Side-chain changes in a minibinder against an alphaproteobacterial lyase

This site on a lyase from Alphaproteobacteria confronts a binder with mixed chemistry. Acidic and basic side chains lie among aromatic and aliphatic ones, and loops expose backbone groups that can form hydrogen bonds. Covering such a surface means burying its nonpolar parts while compensating polar groups for the water they lose.

The target sequence is MSDRYEPTSDFLKLVRAEQAPLSGAEEAEENLRRLIALTADADRSNRDWAVLLLSQEEVDGPDIREALLRAASDEDEVVRAEAVLGLAGREPAIALPFVRQALAGQGVTPPMLEAAALCADPSLIEDLRVWAEPSDNPYIDKLAAEALRACEATTSPAG

The starting binder, 65 residues long, is RKMKIKFYGWGNEKLEFNSIEELIAKYKEDNGIDDFEEASEDFFEWLEEDAEEDGEVRFLVQLED

Backbone model:
Amino acid sequence: MSDRYEPTSDFLKLVRAEQAPLSGAEEAEENLRRLIALTADADRSNRDWAVLLLSQEEVDGPDIREALLRAASDEDEVVRAEAVLGLAGREPAIALPFVRQALAGQGVTPPMLEAAALCADPSLIEDLRVWAEPSDNPYIDKLAAEALRACEATTSPAG
Amino acid sequence: RKMKIKFYGWGNEKLEFNSIEELIAKYKEDNGIDDFEEASEDFFEWLEEDAEEDGEVRFLVQLED
């Protein structure tokens, strides 16, 4: 088929292959520390993969949230989106300001729209209506509409 | 309305397209699909299944002004 996008770091390749455990094993604490360090790596590809892999993990903690918060302000728009999604999955209130800023801009990524759905906050409705307008990209239209529905369902404060 | 695409889904190269149609056309060519409508349906199905499940497809869309 086609080549897959892969990390340049050999360690990240092991984490992706589930050959560097991040919990449960003796080496897990060190592996987790290495993964967190790579979220700040100079190489964009390594930051991108490290943030993605960290965001997907069930492990949570102050060090993990701190790394995701830093990455939410990364210079790369994809790294930011993956970090914000990881924050939204852990505590939506932390992710909300980042989602609001992104939706008010000119571009989005699918993880940012997914984060918007997880936040489900009425403050996102106006911008999501713009993104949900029919376009030549039905995948983005669908994700924006799903996020909009989630936010509209929460317009009732008691709900 | 049309959206420019930055795509990270094949190799370590960022690919840029002026529209989703251009991205689908590349997908069509790479997969040897003769019919554009078939390629479009296959592309979006692949995107939803692989992007959501594996997290390996990344793209940014921008509204054209």
């Amino acid at each position: 088929m086609s080549d897959r996008y892969e990390p340049t770091s050999d360690f990240l390749k092991l984490v992706r292959a589930e050959q560097a455990p991040l919990s449960g094993a003796e080496e897990a604490e060190e592996n987790l520390r290495r993964l967190i360090a790579l979220t700040a790596d100079a190489d964009r590809s390594n930051r991108d993969w490290a943030v993605l892999l960290l965001s997907q993990e069930e492990v949570d903690g102050p060090d993990i949230r701190e790394a995701l918060l830093r990455a939410a302000s990364d210079e790369d728009e994809v790294v930011r989106a993956e970090a914000v999604l990881g924050l939204a999955g852990r505590e939506p209130a932390i992710a909300l300001p980042f989602v609001r800023q992104a939706l008010a801009g000119q571009g989005v990524t699918p993880p940012m729209l997914e984060a918007a759905a997880l936040c489900a906050d009425p403050s996102l409705i106006e911008d999501l209506r713009v993104w949900a307008e029919p376009s030549d990209n039905p995948y983005i239209d669908k994700l924006a509409a799903e996020a909009l529905r989630a936010c509209e369902a929460t317009t009732s404060p008691a709900g | 309305r049309k959206m420019k695409i930055k795509f990270y889904g094949w190799g370590n190269e960022k690919l840029e397209f002026n529209s989703i149609e251009e991205l689908i056309a590349k997908y069509k060519e790479d997969n040897g699909i003769d019919d554009f409508e078939e390629a479009s349906e296959d592309f979006f199905e692949w995107l939803e299944e692989d992007a959501e499940e594996d997290g390996e497809v990344r793209f940014l869309v921008q509204l054209e002004d």

All structures and binding effects described here are computed predictions, not laboratory measurements. Each mutant is made from the current lead, initially the starting binder, and compared with it.

The first change, D50Q, is in the binder's second helix, where the aspartate forms a salt bridge with target R4. It is predicted to be harmless, and the current lead stays. Glutamine only grazes R4, which suggests that this charge pair contributes little.

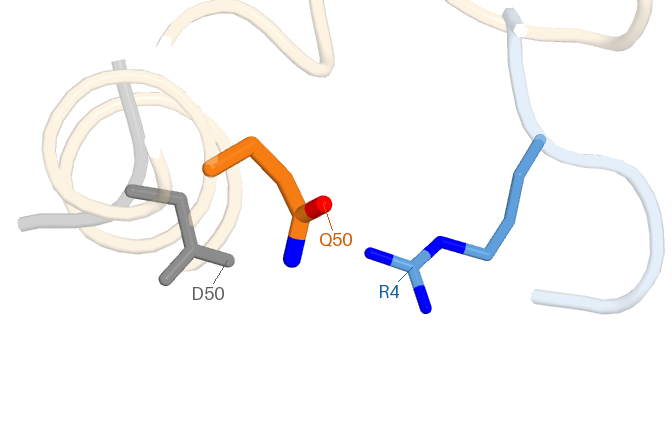
D50Q beside target R4, with the old side chain gray, the new one orange and the target's residues blue. Throughout, dashed lines are the polar contacts of just the one model drawn; some don't hold up in repeat predictions, and the text doesn't count them.

M3I alters the binder's first strand, where methionine rests against target W131 and I140 and its backbone hydrogen-bonds to D136. Predicted binding is about the same, and the change is not kept. Isoleucine makes no lasting contact, so the methionine's packing seems dispensable here.

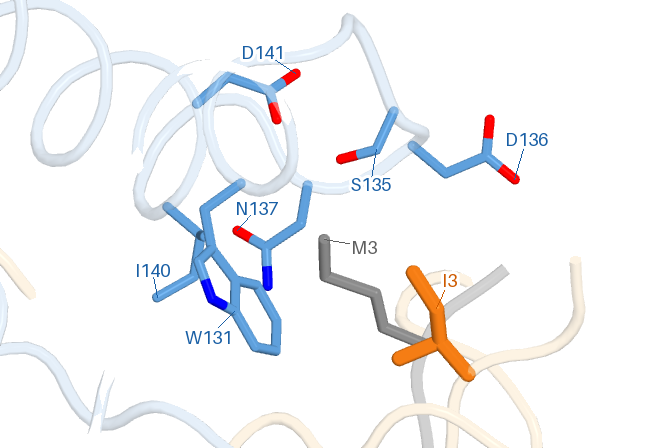
M3I with target W131, D136 and I140.

R58L replaces a third-strand arginine that pairs with target D48 and lies against Y5, L52 and V78. The change is predicted to be tolerated, though it brings no gain. Leucine keeps only V78, and a new salt bridge from binder K14 to target D76 may offset the loss.

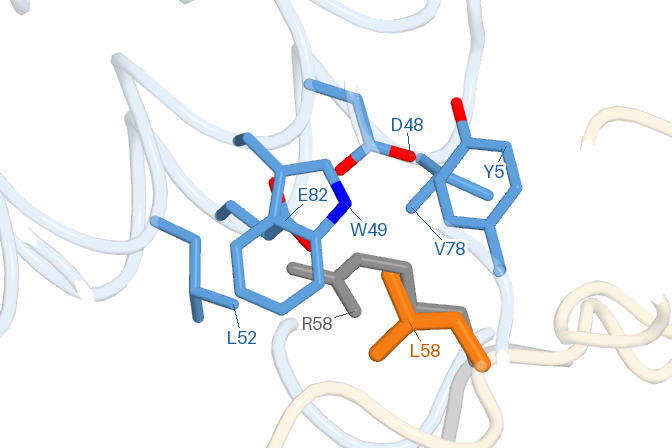
R58L among target Y5, D48, L52 and V78.

The next mutant combines R58H, at that same arginine, with E56F in the preceding loop, where glutamate forms salt bridges with target R4 and R16 and touches W49. Predicted binding hardly moves, so the starting binder remains the current lead. Phenylalanine settles against target L52 and E82, and histidine against Y5. Binder D54 picks up a salt bridge with target R16, perhaps standing in for the missing glutamate.

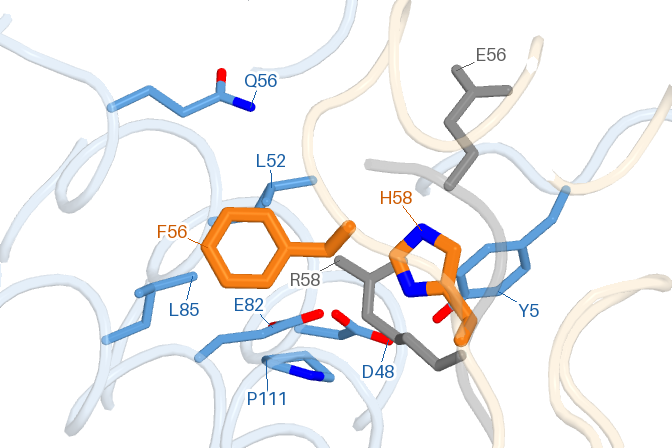
E56F and R58H with target Y5, L52 and E82, the old binder overlaid on the new pose.

E56W changes the same glutamate, together with V61R in the third strand. The valine shares a backbone hydrogen bond with target V108 and nestles against V108 and I140. This mutant is a poorer predicted binder. It cannot be placed reliably on the target, so its contacts are unknown. A long, charged arginine may suit that nonpolar spot badly, but the tryptophan could also be responsible.

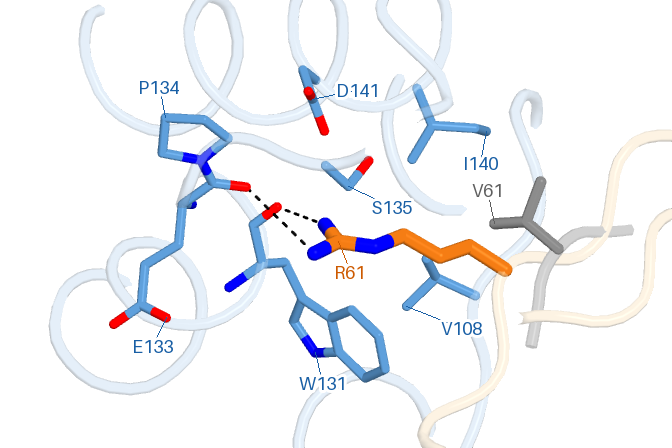
V61R with target V108, W131 and I140.

R1A and D50K come together. The binder's first residue hydrogen-bonds to the backbones of target V130 and D136 and touches S135, while binder D50 pairs with target R4. The combination is predicted to be harmful. Neither new residue holds a contact, and binder M3 loses target W131. Since glutamine is tolerated at position 50, the lost salt bridge alone is an unlikely cause. A loosened chain end or repulsion between lysine and target R4 is more plausible.

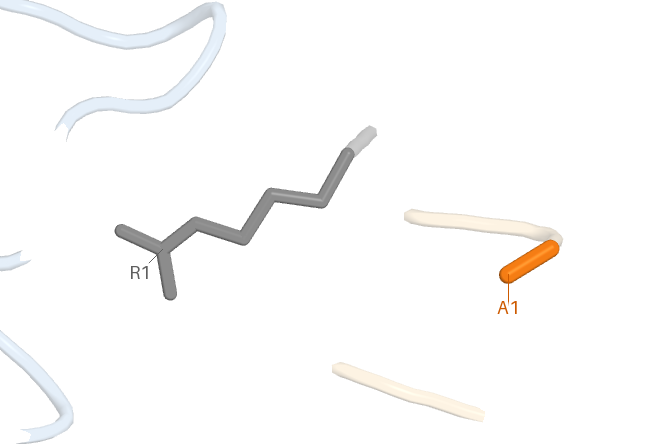
R1A, with the old binder overlaid on the new pose and no target residue near enough to draw.

F59W enlarges a third-strand ring that sits against target P110, Y139 and I140. The predicted effect is neutral, and phenylalanine stays. Tryptophan retains P110 and Y139 and trades I140 for N137, apparently an even exchange.

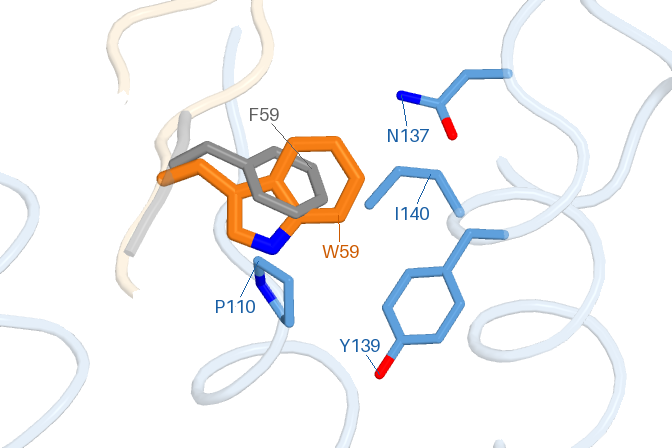
F59W with target P110, N137, Y139 and I140.

F59M changes the same phenylalanine, alongside D54Y, which removes a second-helix salt bridge with target R4. Predicted binding is much stronger, and this mutant becomes the current lead. Methionine lies against target Y139, while the new tyrosine only brushes W49. Elsewhere, binder Y8 gains a hydrogen bond to target R44, and binder L60 reaches target V78. A flexible methionine may let the strand settle more comfortably, but the contacts do not explain so large a gain, and neither change can be credited alone.

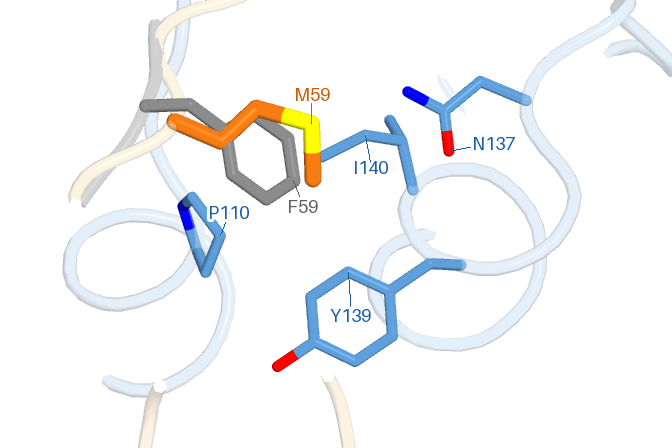
F59M with target P110, N137, Y139 and I140.

R58Y is made in this new background, where the arginine forms salt bridges with both target D48 and E82 and touches Y5 and V78. The change is predicted to be very damaging. Tyrosine keeps Y5 and V78 and hydrogen-bonds to target R4, but cannot balance the acids' charge. The arginine did not pair with E82 in the starting binder, which may be why it was replaceable there.

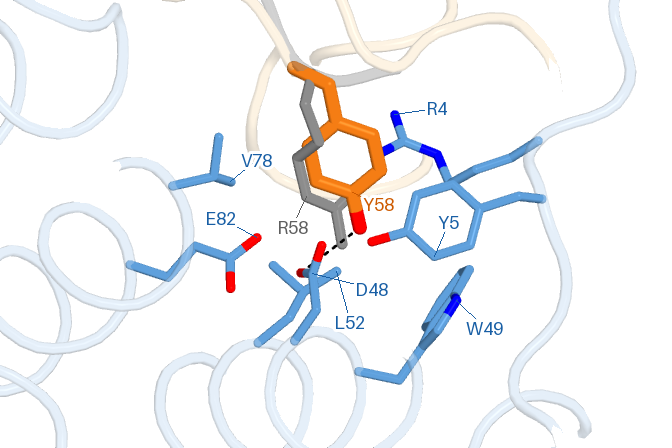
R58Y with target R4, Y5, D48, V78 and E82.

L63P lies at the end of the third strand, where leucine touches target W131 and shares a backbone hydrogen bond with Q106. It is predicted to be advantageous, and joins D54Y and F59M in the current lead. Proline, which has no amide hydrogen, loses the hydrogen bond but stays against W131. Binder M3 and I20 gain contacts along target S135 to N137, so the rigid ring may help seat the neighboring parts of the binder.

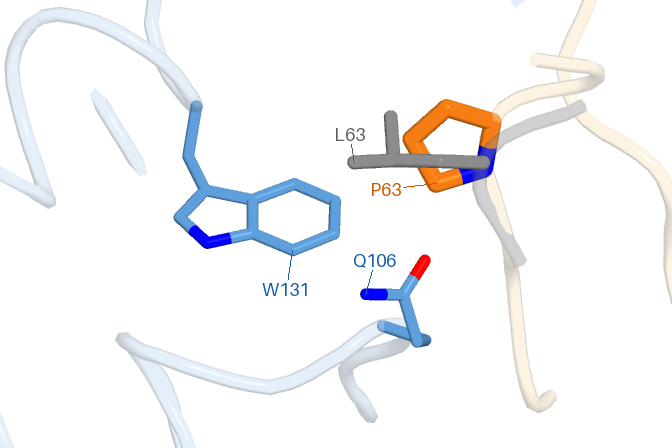
L63P with target Q106 and W131.

Q62T changes the adjacent binder residue, which leans on target Q106. The result is weaker predicted binding. Threonine touches both Q106 and G107, but binder E56 loses its salt bridge with target R4, so the cost may arise away from the change itself.

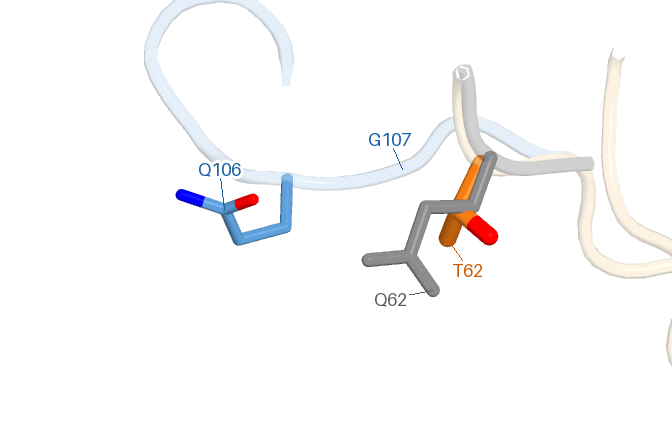
Q62T with target Q106 and G107.

G9A and V57A alter two binder loops. The glycine just skims target D3, R4 and Y5, and the valine has no consistent partner. Together they are predicted to destabilize the complex greatly. Binder A9 grazes target Y5 and A57 remains out of contact. Binder E52 now comes near target E114, a possible source of repulsion, but this mutant cannot show which change is responsible.

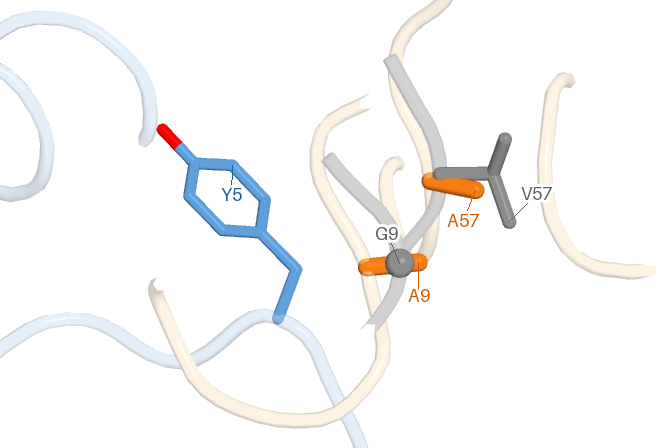
G9A and V57A with target Y5.

G9A alone tests that lightly touching glycine with V57 in place. This is a far poorer predicted binder, so the added methyl group is enough to do harm. Alanine still skims target D3 and Y5, while binder M59 loses target Y139 and binder E56 loses packing against target R4 and R16. Glycine may permit a backbone shape or close approach that a side chain prevents.

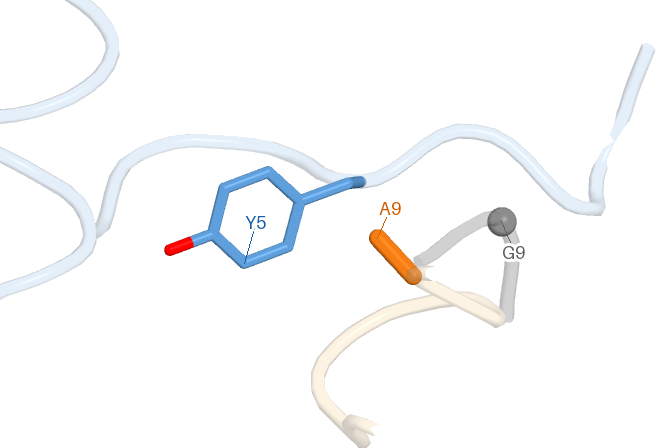
G9A near target Y5, the old binder overlaid on the new pose.

G9L changes the glycine again, with L60Y in the third strand, where leucine contacts target E77 and T109. Predicted binding is much weaker. Binder L9 meets target Y5, and the tyrosine lies along target G107 to T109, hydrogen-bonding to the G107 backbone. However, binder Y8 loses target Y5 and R44, and binder G11 loses its backbone bond to target D3. This fits a need for glycine at position 9, although L60Y may contribute.

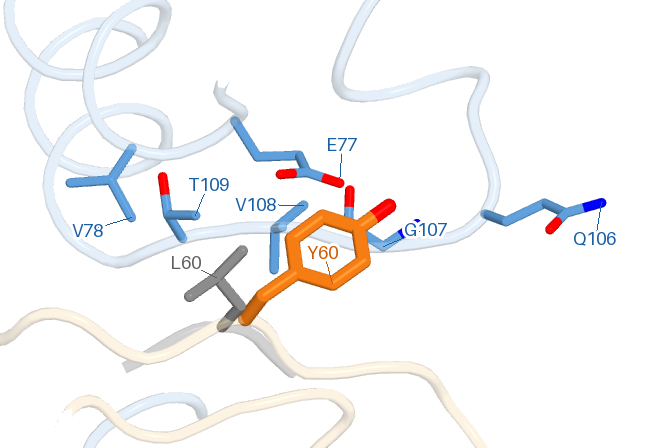
L60Y with target E77, G107, V108 and T109.

R58M puts a long, uncharged side chain in place of the arginine that pairs with target D48 and E82. It is predicted to be highly harmful. Methionine touches only target Y5, and binder E56 loses its salt bridge with target R4. As with tyrosine, the likely problem is the missing positive charge, in a background where arginine serves both acids.

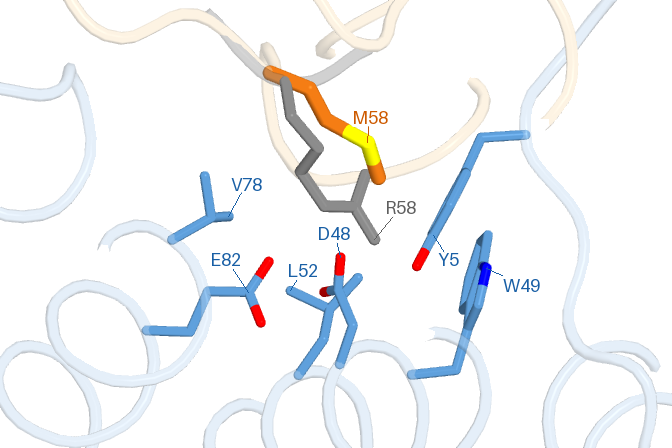
R58M with target Y5, D48, V78 and E82.

M59I replaces the methionine lying against target Y139 and I140. The mutant is a much poorer predicted binder. Isoleucine contacts target P110 instead. Phenylalanine, tryptophan and methionine all reach Y139, so the shorter, beta-branched isoleucine probably lacks the shape this patch needs, despite being nonpolar.

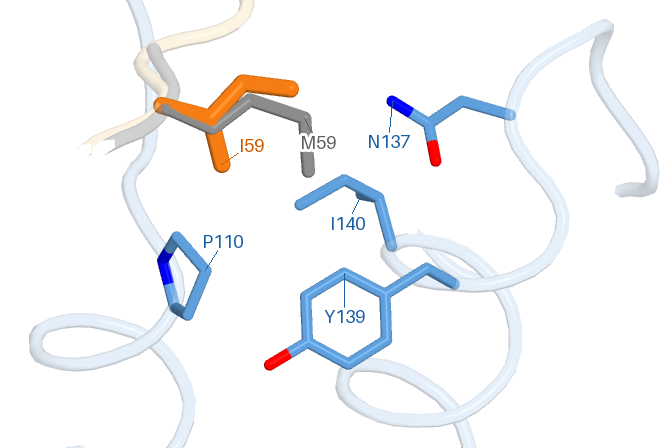
M59I with target P110, Y139 and I140.

E56S and Q62N replace the glutamate paired with target R4 and R16 and the glutamine resting on target Q106. The pair is predicted to be severely damaging. Serine touches target L52 and hydrogen-bonds to E82, asparagine bonds to the Q106 backbone, and binder M59 loses target Y139 and I140. The new hydrogen bonds apparently cannot repay the lost salt bridges and packing, though the two changes are not separated here.

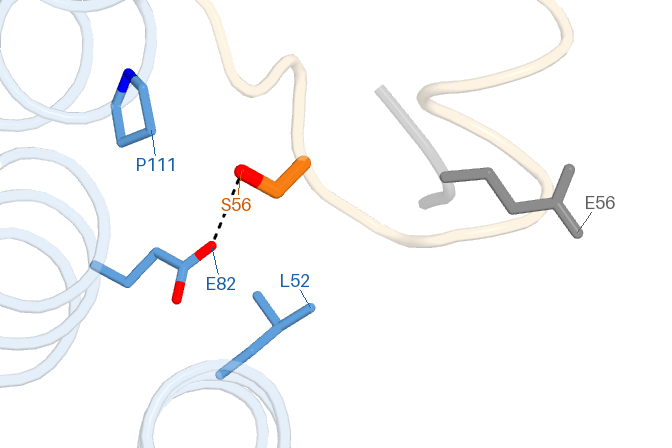
E56S with target L52, E82 and P111, the old binder overlaid on the new pose.

E56Q keeps the size of that arginine-paired glutamate but removes its charge. Predicted binding is far weaker. Glutamine moves to target L52, E82 and P111, hydrogen-bonding to E82, while binder E48 loses its salt bridge with target K142 and binder M59 loses target Y139. The charge seems to hold the binder in position. Phenylalanine may have been tolerated earlier because binder D54, now a tyrosine, could still pair with target R16.

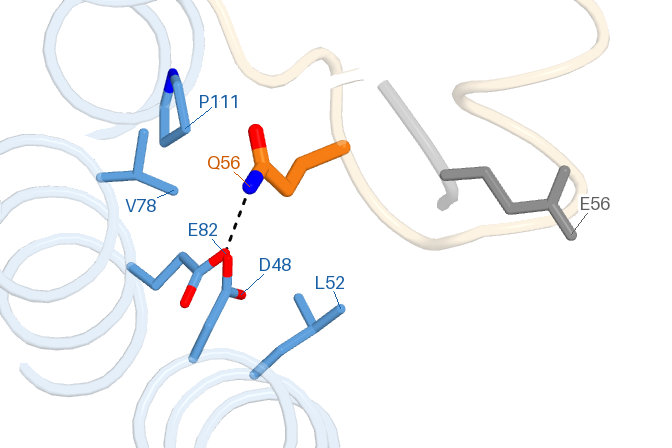
E56Q with target L52, E82 and P111, the old binder overlaid on the new pose.

The best design overall carries D54Y, F59M and L63P. It is a far better predicted binder than the start, and its interface is modelled with confidence.

Its sequence is RKMKIKFYGWGNEKLEFNSIEELIAKYKEDNGIDDFEEASEDFFEWLEEDAEEYGEVRMLVQPED

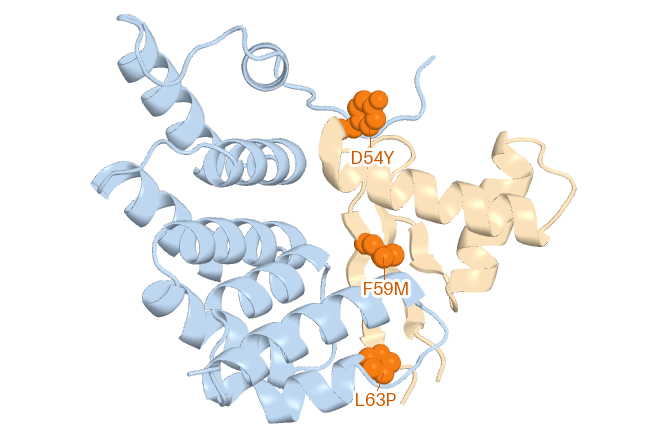
The whole final complex, with the target pale blue, the binder pale orange and side chains that differ from the start as orange spheres.

For this target, the predictions favor complementary charges next to well-fitted nonpolar packing. In the best design, binder position 56 needs an acid facing target R4 and R16, and position 58 an arginine facing target D48 and E82. Position 59 needs a nonpolar side chain that reaches target Y139, with methionine favored in combination with tyrosine at 54. Glycine is preferred at binder position 9, and proline at 63 beside target W131. Binder V61 pairs with the backbone of target V108, and binder F44, L47 and E48 gather around target Y139, though their individual contributions are untested.

The predictions argue against adding a side chain at binder position 9, placing beta-branched residues at 59 or 62, and neutralizing 56 or 58 in the improved design. Both charges look dispensable in the starting binder, so tolerance seen in one background should be checked again once the interface shifts.